User: Which surface does this binder cover? The target is a MalT-like TPR region domain-containing protein from Hyphomonadaceae.

Target sequence: MAQIAMIEGRYEEAETYLLGALANVGIYYRPRGFDHLSYIADLAENRALADDFEGAQAYLDQAQTVIDQFHGEEGVWHPKLVMAEALLVAKRDGAEAGEAYLRESGMTSQIVSRSLIGSFGWERLGTLGVNTAAL

Starting binder: ELWKVTPDAFADSKYNLYENAFYEALYLLRKGDKEEAKEFAKEMRESVIEDYEMVAKALKNAEPEAKAKYEKILEMLEKFIEDYDLLLQ

Modelled complex:
């Protein structure tokens, strides 16, 4: 599984799995494009963990293209994309910047933040020193 | 079918399905579409229960080396039921 490979630092293995998953979801379209965005978020997060910040940003830019395609100007709020960008911000600019990004991106609602406890992305942010408990 | 995939492949596929759907329900709640979010969460919760029942049945007939994997899948599905219940409160 890609998340285990990412936890263990096997970033090339994780990327290979995620790219395969992304290709398969392109055959089976779901409303709002959430499955597509989830895999792109994982790809961005994987690149950020590997300290390839330009590669991570490229995946986030690709996610924006998907958002524009499926949601237009209304856009979409996707928790995995928010967490992936927060991870990139935290690794590049520090844990306080990551926390600020989460706050600005709507991660301050109790129902939202409580719902993310135990997710890989949320726990990973906490490991990097982002103060997820304050959200 | 459950028997045409490994327990690991089944677990991975269902984890991705239920996690992504849960985040979609969160998006709907955040944008104010409460009734759509709850209806979607109810549908997904029913799907998790169906999978739980199927895996529980498979666990009863499982070889000893596969039992631990089926038990971990049941734990994952129980967690998703709790997650969707949070959205339905």
């Amino acid at each position: 599984m890609a998340q285990i490979a990412m936890i263990e630092g096997r970033y090339e293995e994780a990327e290979t799995y995620l790219l395969g998953a992304l290709a398969n979801v392109g055959i089976y379209y779901r409303p709002r494009g959430f499955d597509h965005l989830s895999y792109i978020a994982d790809l961005a997060e994987n690149r950020a963990l590997a300290d390839d910040f330009e590669g991570a940003q490229a995946y986030l830019d690709q996610a924006q293209t998907v958002i524009d395609q499926f949601h237009g100007e209304e856009g979409v709020w996707h928790p995995k994309l928010v967490m992936a960008e927060a991870l990139l911000v935290a690794k590049r600019d520090g844990a306080e910047a990551g926390e600020a990004y989460l706050r600005e991106s709507g991660m301050t609602s109790q129902i939202v933040s409580r719902s993310l406890i135990g997710s890989f992305g949320w726990e990973r942010l906490g490991t990097l020193g982002v103060n997820t408990a304050a959200l | 079918e459950l028997w045409k995939v490994t327990p690991d492949a089944f677990a991975d596929s269902k984890y991705n399905l239920y996690e992504n759907a849960f985040y979609e329900a969160l998006y709907l709640l955040r944008k104010g579409d409460k009734e759509e979010a709850k209806e979607f969460a109810k549908e997904m919760r029913e799907s998790v229960i169906e999978d739980y029942e199927m895996v529980a049945k498979a666990l009863k007939n499982a070889e000893p080396e596969a039992k631990a994997k089926y038990e971990k899948i049941l734990e994952m599905l129980e967690k998703f039921i709790e997650d969707y219940d949070l959205l339905l409160q």

Reply: The binder's first helix lies across target F34, W77, P79 and L116, among charged residues such as R32, D35 and K80. Its third helix reaches target R114. All structures and binding changes here are computed, not measured. Each step mutates the incumbent, the best binder so far.

User: Identify the impact of A21->N, L26->M and E36->R. Binder A21 has no steady partner, L26 rests on target W77 and S115, and E36 pairs with R32.

Reply: Predicted binding decreases, and the model cannot place the binder confidently. Arginine may repel target R32 where glutamate attracted it. The starting design stays.

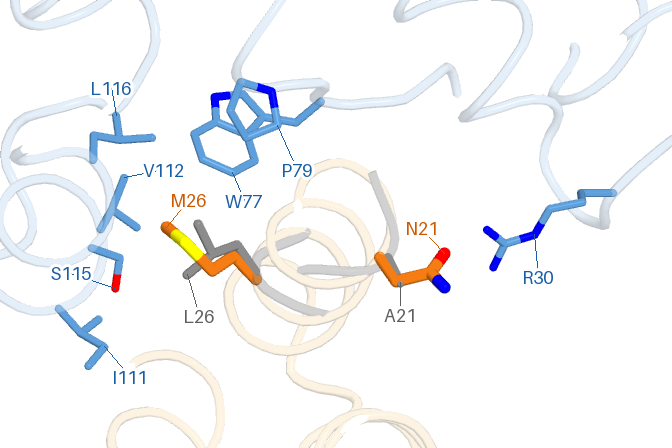
L26->M and A21->N overlaid on the earlier pose near target W77 and S115, with old side chains gray, new ones orange and target residues blue. Here and below, any dashes link polar atoms that lie close in one sampled model; some don't hold up in repeat predictions, and the text doesn't count them.

User: Would I regret ordering N16->H, F22->Y, K79->N and D83->N? Binder N16 grazes target Y17 and Y39, F22 rests on S115, and the others lack steady partners.

Reply: No, predicted binding improves greatly, making this the incumbent. The pose shifts. H16 packs against target D35, Y39 and I117 and hydrogen-bonds to S38, while Y22 brushes I111. N79 and N83 hydrogen-bond with target R114, and binder E19 trades K80 for the backbone around L116. These new polar anchors plausibly share the credit.

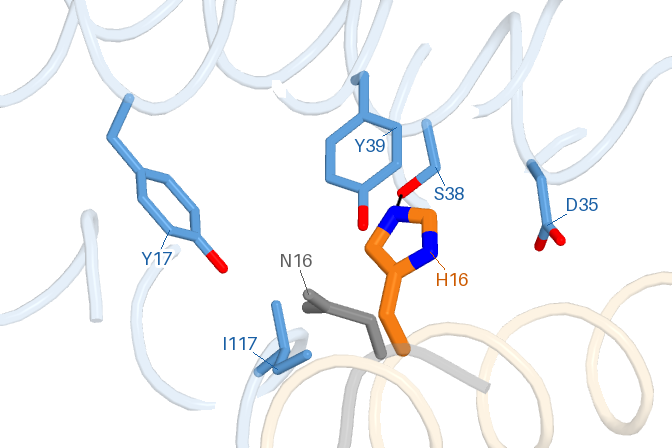
N16->H beside target D35, S38, Y39 and I117.

User: Do E19->K, Y27->Q and E36->L improve on the incumbent? Binder E19 bonds to the target's L116 to G118 backbone, Y27 covers F34, V76 and W77, and E36 pairs with R32.

Reply: No, predicted binding declines, in a different pose. K19 turns to target D35 and F34, Q27 keeps only W77, and L36 has no steady partner. Lysine cannot accept hydrogen bonds from backbone amides as glutamate can, which may contribute.

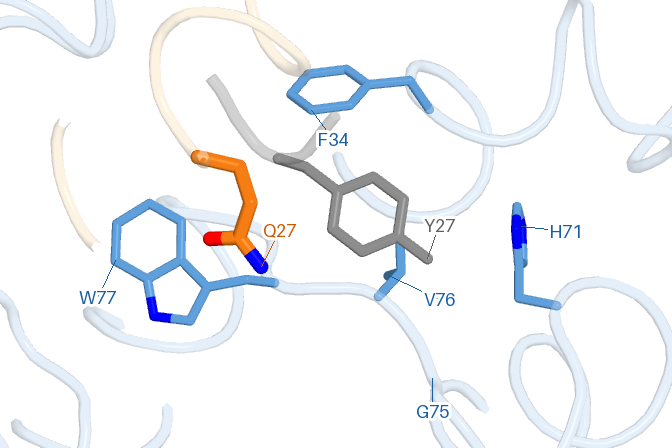
Y27->Q near target F34, V76 and W77.

User: My budget covers only improvements. Do D12->E, E24->A and Y27->Q qualify? Binder D12 grazes target M1 and Y17, E24 pairs with R32, and Y27 covers F34 and W77.

Reply: They don't; predicted binding drops sharply, with no reliable pose. Removing a salt bridge and aromatic packing together may loosen the hold around target F34.

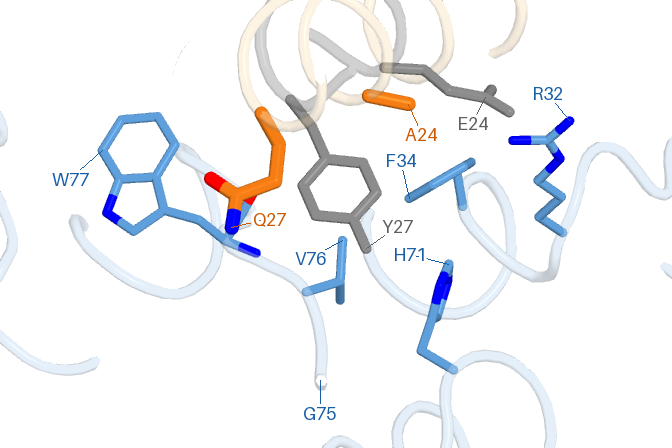
Y27->Q and E24->A near target R32, F34 and W77.

User: What are E24->R, K31->Q, E82->R and N83->F likely to do? Binder E24 pairs with target R32 and K31 with E74, while E82 and N83 hold R114.

Reply: Likely diminish binding greatly; no convincing complex is predicted. Both new arginines would face target arginines, presumably turning attraction into repulsion.

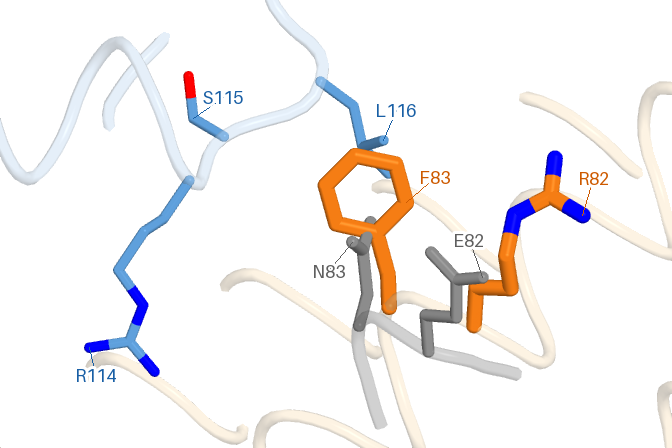
N83->F and E82->R beside target R114.

User: Identify the impact of D12->Q, N20->A, E24->Y and L28->R. Binder D12 grazes target Y17, N20 hydrogen-bonds to S38 and H78, and E24 and L28 contact R32.

Reply: Predicted binding decreases steeply and the pose shifts. Q12 bonds to target Y17, A20 and Y24 pack on F34, and R28 finds no steady partner. Binder E19 loses its bond to target L116. The packing apparently cannot replace the lost polar contacts.

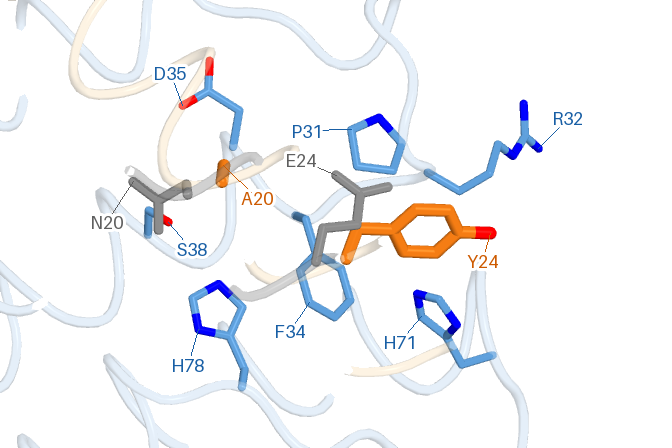
N20->A and E24->Y near target R32, F34, S38 and H78.

User: Would I regret E19->I, R30->A, K31->R and L86->F? Binder E19 and R30 bond to target backbone near I117 and at S105, K31 pairs with E74, and L86 grazes R114.

Reply: Probably; predicted binding gets much worse, and placement is uncertain. Neither isoleucine nor alanine has a side chain able to make those hydrogen bonds, a plausible cause.

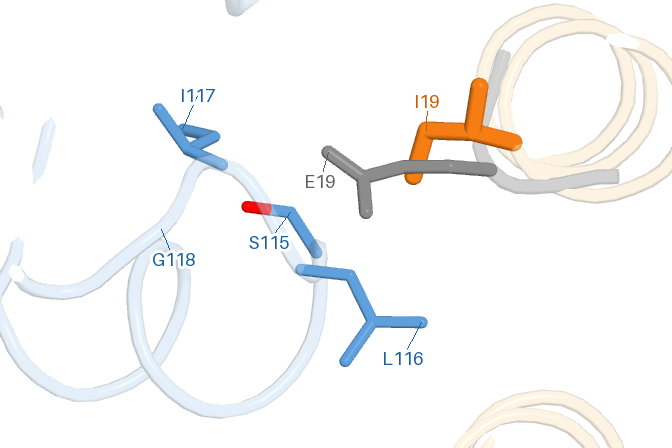
E19->I beside target S115 through G118.

User: Do H16->N, Y22->E and N83->A beat the incumbent? Binder H16 sits against target D35, S38 and Y39, Y22 brushes I111, and N83 bonds to R114.

Reply: No, predicted binding declines heavily, without a trustworthy pose. Losing histidine's packing and the bond to target R114 may undo the earlier gain.

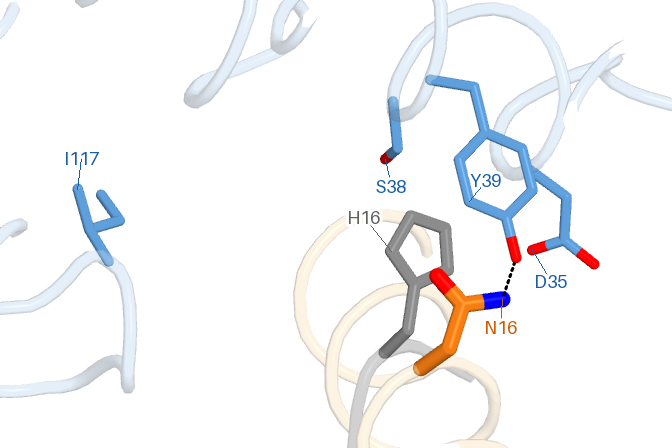
H16->N near target D35, S38, Y39 and I117.

User: Do H16->N, E19->K, Y22->E and R30->Q earn a place in my budget? Binder H16 and E19 flank target I117, Y22 brushes I111, and R30 lies on W77.

Reply: They don't; predicted binding falls a long way. N16 merely grazes target Y39, K19 and E22 bond to S115, and Q30 leaves W77. Binder E82 also loses its salt bridge to target R114. Several anchors seem to weaken at once.

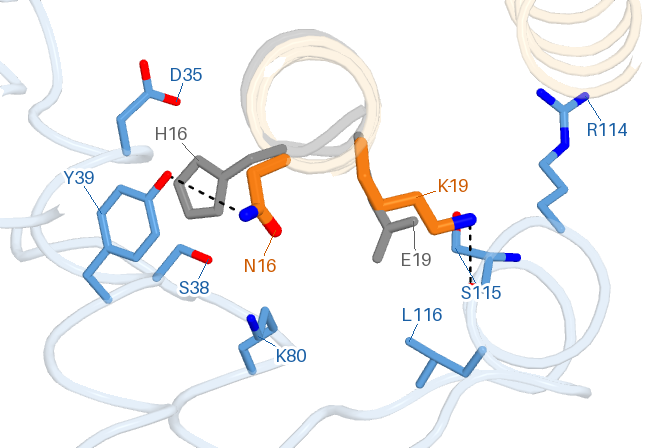
E19->K and H16->N near target D35, Y39 and S115.

User: What should I expect from D12->W, E24->N, Y27->E and K31->N? Binder D12 grazes target M1, Y27 covers F34 and W77, and E24 and K31 pair with R32 and E74.

Reply: Expect much weaker binding, with no dependable pose. Both salt bridges are removed, and a charge beside those aromatic rings may add a penalty.

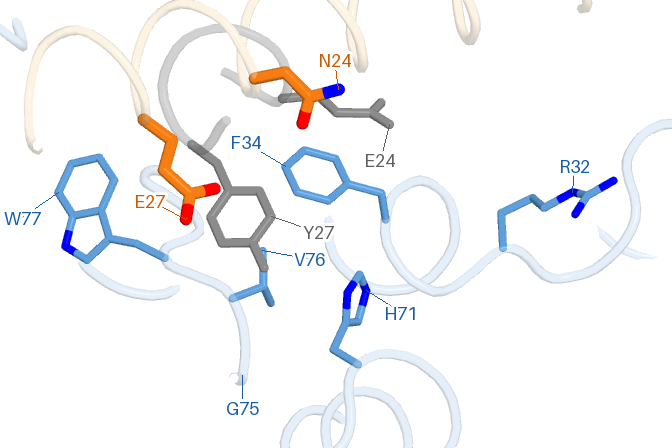
Y27->E and E24->N near target R32, F34 and W77.

User: Identify the impact of D12->Q, Y23->F and E24->D. Binder D12 grazes target Y17, Y23 packs on F34, P79 and K80 and bonds to S115, and E24 pairs with R32.

Reply: Predicted binding decreases drastically, and the model settles on no clear pose. The changes look conservative, but phenylalanine lacks the hydroxyl and aspartate may fall short of target R32.

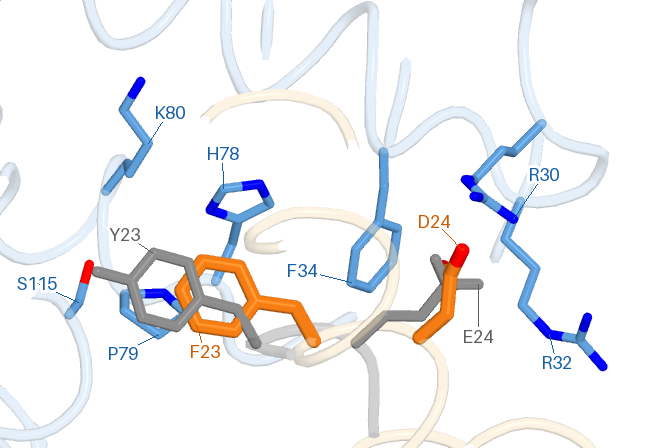
Y23->F and E24->D near target R32, F34, P79 and S115.

User: Would I regret N20->F, K31->Y and N83->D? Binder N20 bonds to target S38 and H78, K31 pairs with E74, and N83 bonds to R114.

Reply: Probably; predicted binding is far worse, with no credible pose. Phenylalanine may crowd the polar spot that asparagine fits.

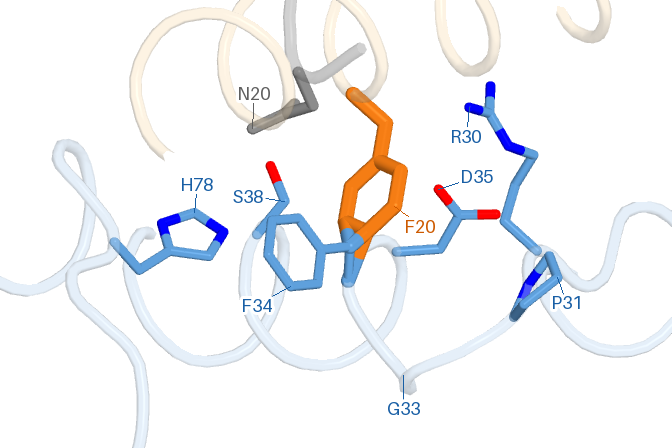
N20->F near target F34, D35, S38 and H78.

User: Do D12->N, E19->W, L26->F and R30->F outperform the incumbent? Binder D12 and L26 touch the target lightly, while E19 and R30 bond to its backbone near I117 and at S105.

Reply: No, predicted binding declines severely, and the binder's position is unresolved. The bulky rings probably cannot reproduce those hydrogen bonds.

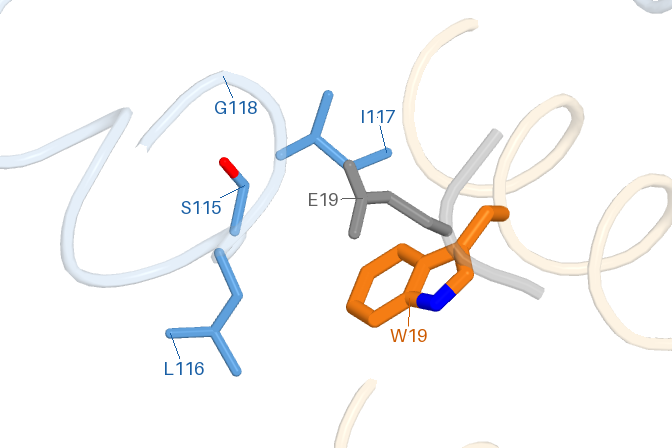
E19->W beside target S115 through G118.

User: Do E1->Q, Y15->F and L86->W qualify for my budget? Binder E1 has no steady partner, Y15 packs on target L116 and I117 and bonds to the L116 backbone, and L86 grazes R114.

Reply: They qualify; predicted binding goes up, giving a new incumbent. Q1 stays free, F15 keeps target L116, and W86 reaches Q110. Binder H16 and Y22 gain bonds to target D35 and the I111 backbone, though N83 loses its bond to R114. Tryptophan's larger surface may help, but its share is not isolated.

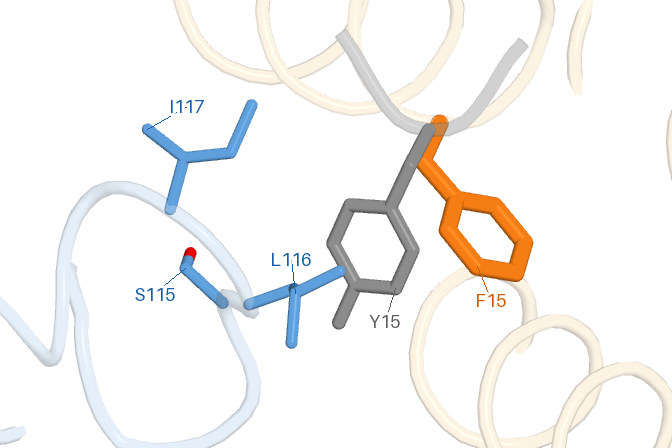
Y15->F beside target L116 and I117.

User: What are H16->Q, Y22->F, N79->F and W86->R likely to do? Binder H16 bonds to target D35 and S38, Y22 bonds to I111, N79 touches R114, and W86 rests on Q110.

Reply: Likely diminish binding substantially; the predicted pose is unreliable. The histidine ring and tyrosine hydroxyl both go, and R86 may repel target R114.

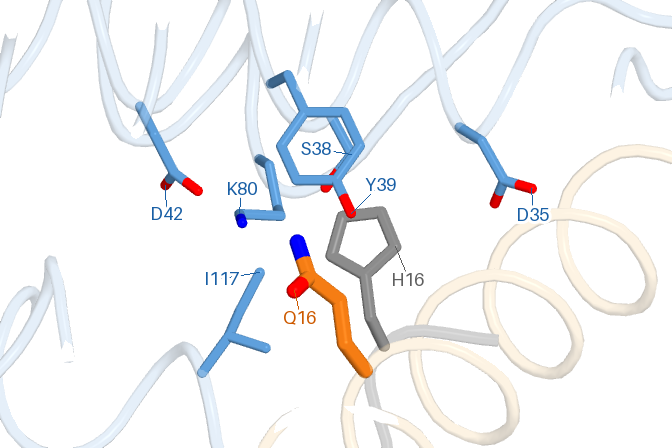
H16->Q near target D35, S38, Y39 and I117.

User: Identify the impact of E19->G, Y22->L and L28->G. Binder E19 holds the target backbone around I117, Y22 bonds to I111, and L28 touches R32.

Reply: Predicted binding decreases. G19 and L22 contact target S115 instead, and G28 has no steady partner. Binder F15 gains packing on target I117 and F120, apparently too little to compensate. Glycines may also destabilize the helix.

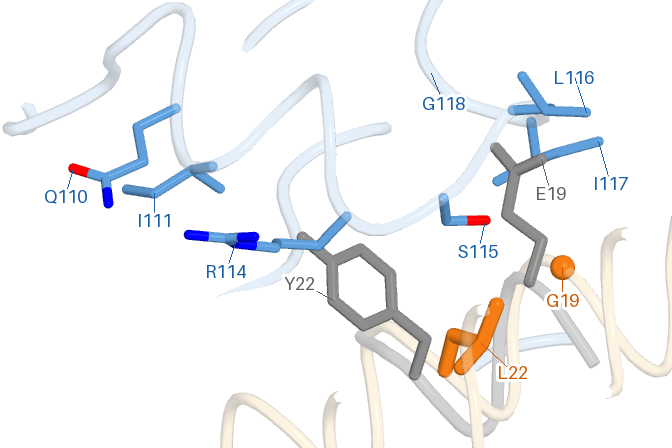
E19->G and Y22->L near target I111, S115 and I117.

User: Would I regret E19->F, N20->F, L26->S and R30->E? Binder E19 bonds near target I117 and N20 to S38 and H78, while L26 and R30 lie on W77.

Reply: Probably; predicted binding gets far worse, leaving no confident placement. This likely strips both the central hydrogen bonds and the cover over target W77.

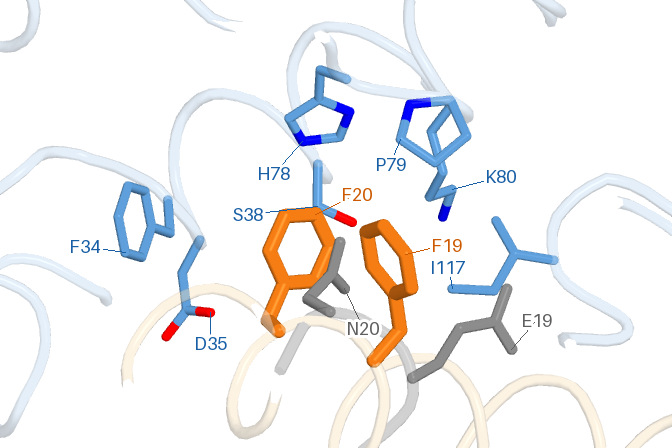
N20->F and E19->F near target D35, S38, H78 and I117.

User: Do Y23->L, E24->F and R30->K improve on the incumbent? Binder Y23 packs on target F34 and H78 through K80, E24 pairs with R32, and R30 contacts W77 and S105.

Reply: No, predicted binding declines sharply. The new residues still pack on target F34 or W77, but the salt bridge and S105 bond vanish. Binder H16 loses its bonds to target D35 and S38, and binder K31 nears the like-charged R32. Again, packing seems a poor substitute for polar pairing.

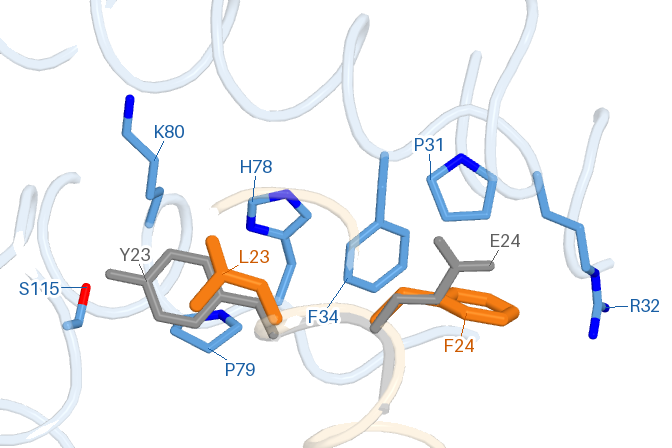
Y23->L and E24->F near target R32, F34 and P79.

User: Do W3->L, Y27->S and D33->M fit my budget? Binder W3 and D33 are loop residues without steady partners; Y27 covers target F34, H71, V76 and W77 and bonds to G75.

Reply: They do; predicted binding goes up, and this becomes the incumbent. L3 and M33 stay free, while S27 touches target F34 and bonds to the W77 backbone. Binder S13, H16 and L17 gain target Y29, though H16 and N20 lose their bonds to S38. Serine may let the helix reseat in a way glutamine and glutamate did not, but the loop mutations could contribute.

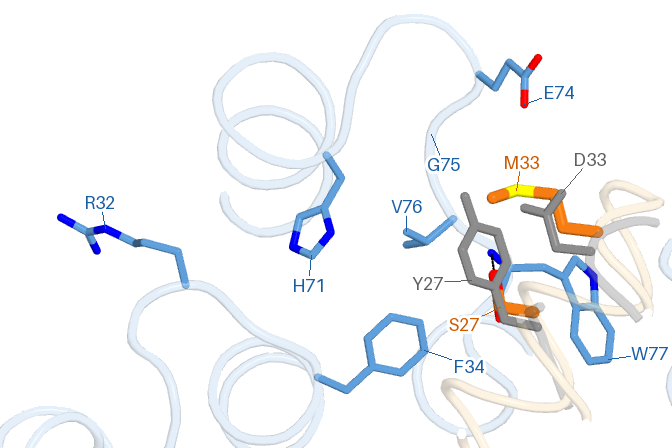
Y27->S and D33->M, with target F34, G75, V76 and W77.

User: Which design is best overall, and what does this target want?

Reply: That last incumbent, predicted to bind far better than the start, with a confidently modelled interface. It carries E1->Q, W3->L, Y15->F, N16->H, F22->Y, Y27->S, D33->M, K79->N, D83->N and L86->W.

Final binder: QLLKVTPDAFADSKFHLYENAYYEALSLLRKGMKEEAKEFAKEMRESVIEDYEMVAKALKNAEPEAKAKYEKILEMLENFIENYDWLLQ

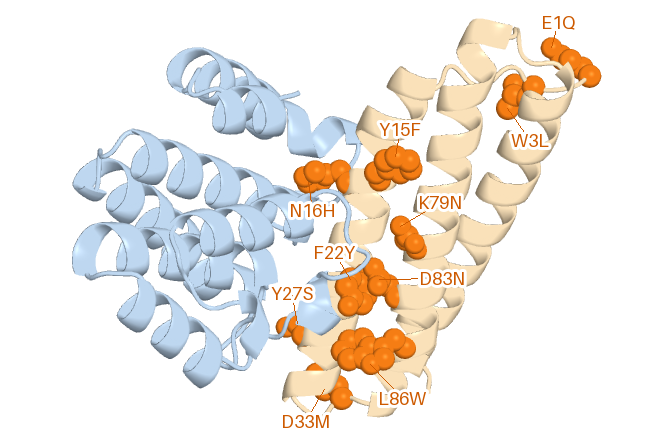
The final complex, target pale blue and binder pale orange, with side chains changed from the start as orange spheres.

Mutations came in groups, so individual roles are inferred. On the binder's first helix, the predictions favor polar anchors: H16 and N20 at target D35, E19 at the L116 to G118 backbone, Y22 at the I111 backbone, and E24 near a target arginine, finally R30. Binder R30 and K31 reach the target backbone at S105 and G75.

Around these, they favor F15 on target L116, Y23 on F34 and P79, L26 on W77, and a small hydrogen-bonding serine at binder position 27. On the third helix, they favor N79, E82 and N83 around target R114, with W86 on Q110 and I111.

Avoid trading the polar anchors for hydrophobic bulk or placing positive charges opposite the target's arginines. Every variant that replaced binder H16, E19, N20, E24 or R30 is predicted to bind worse.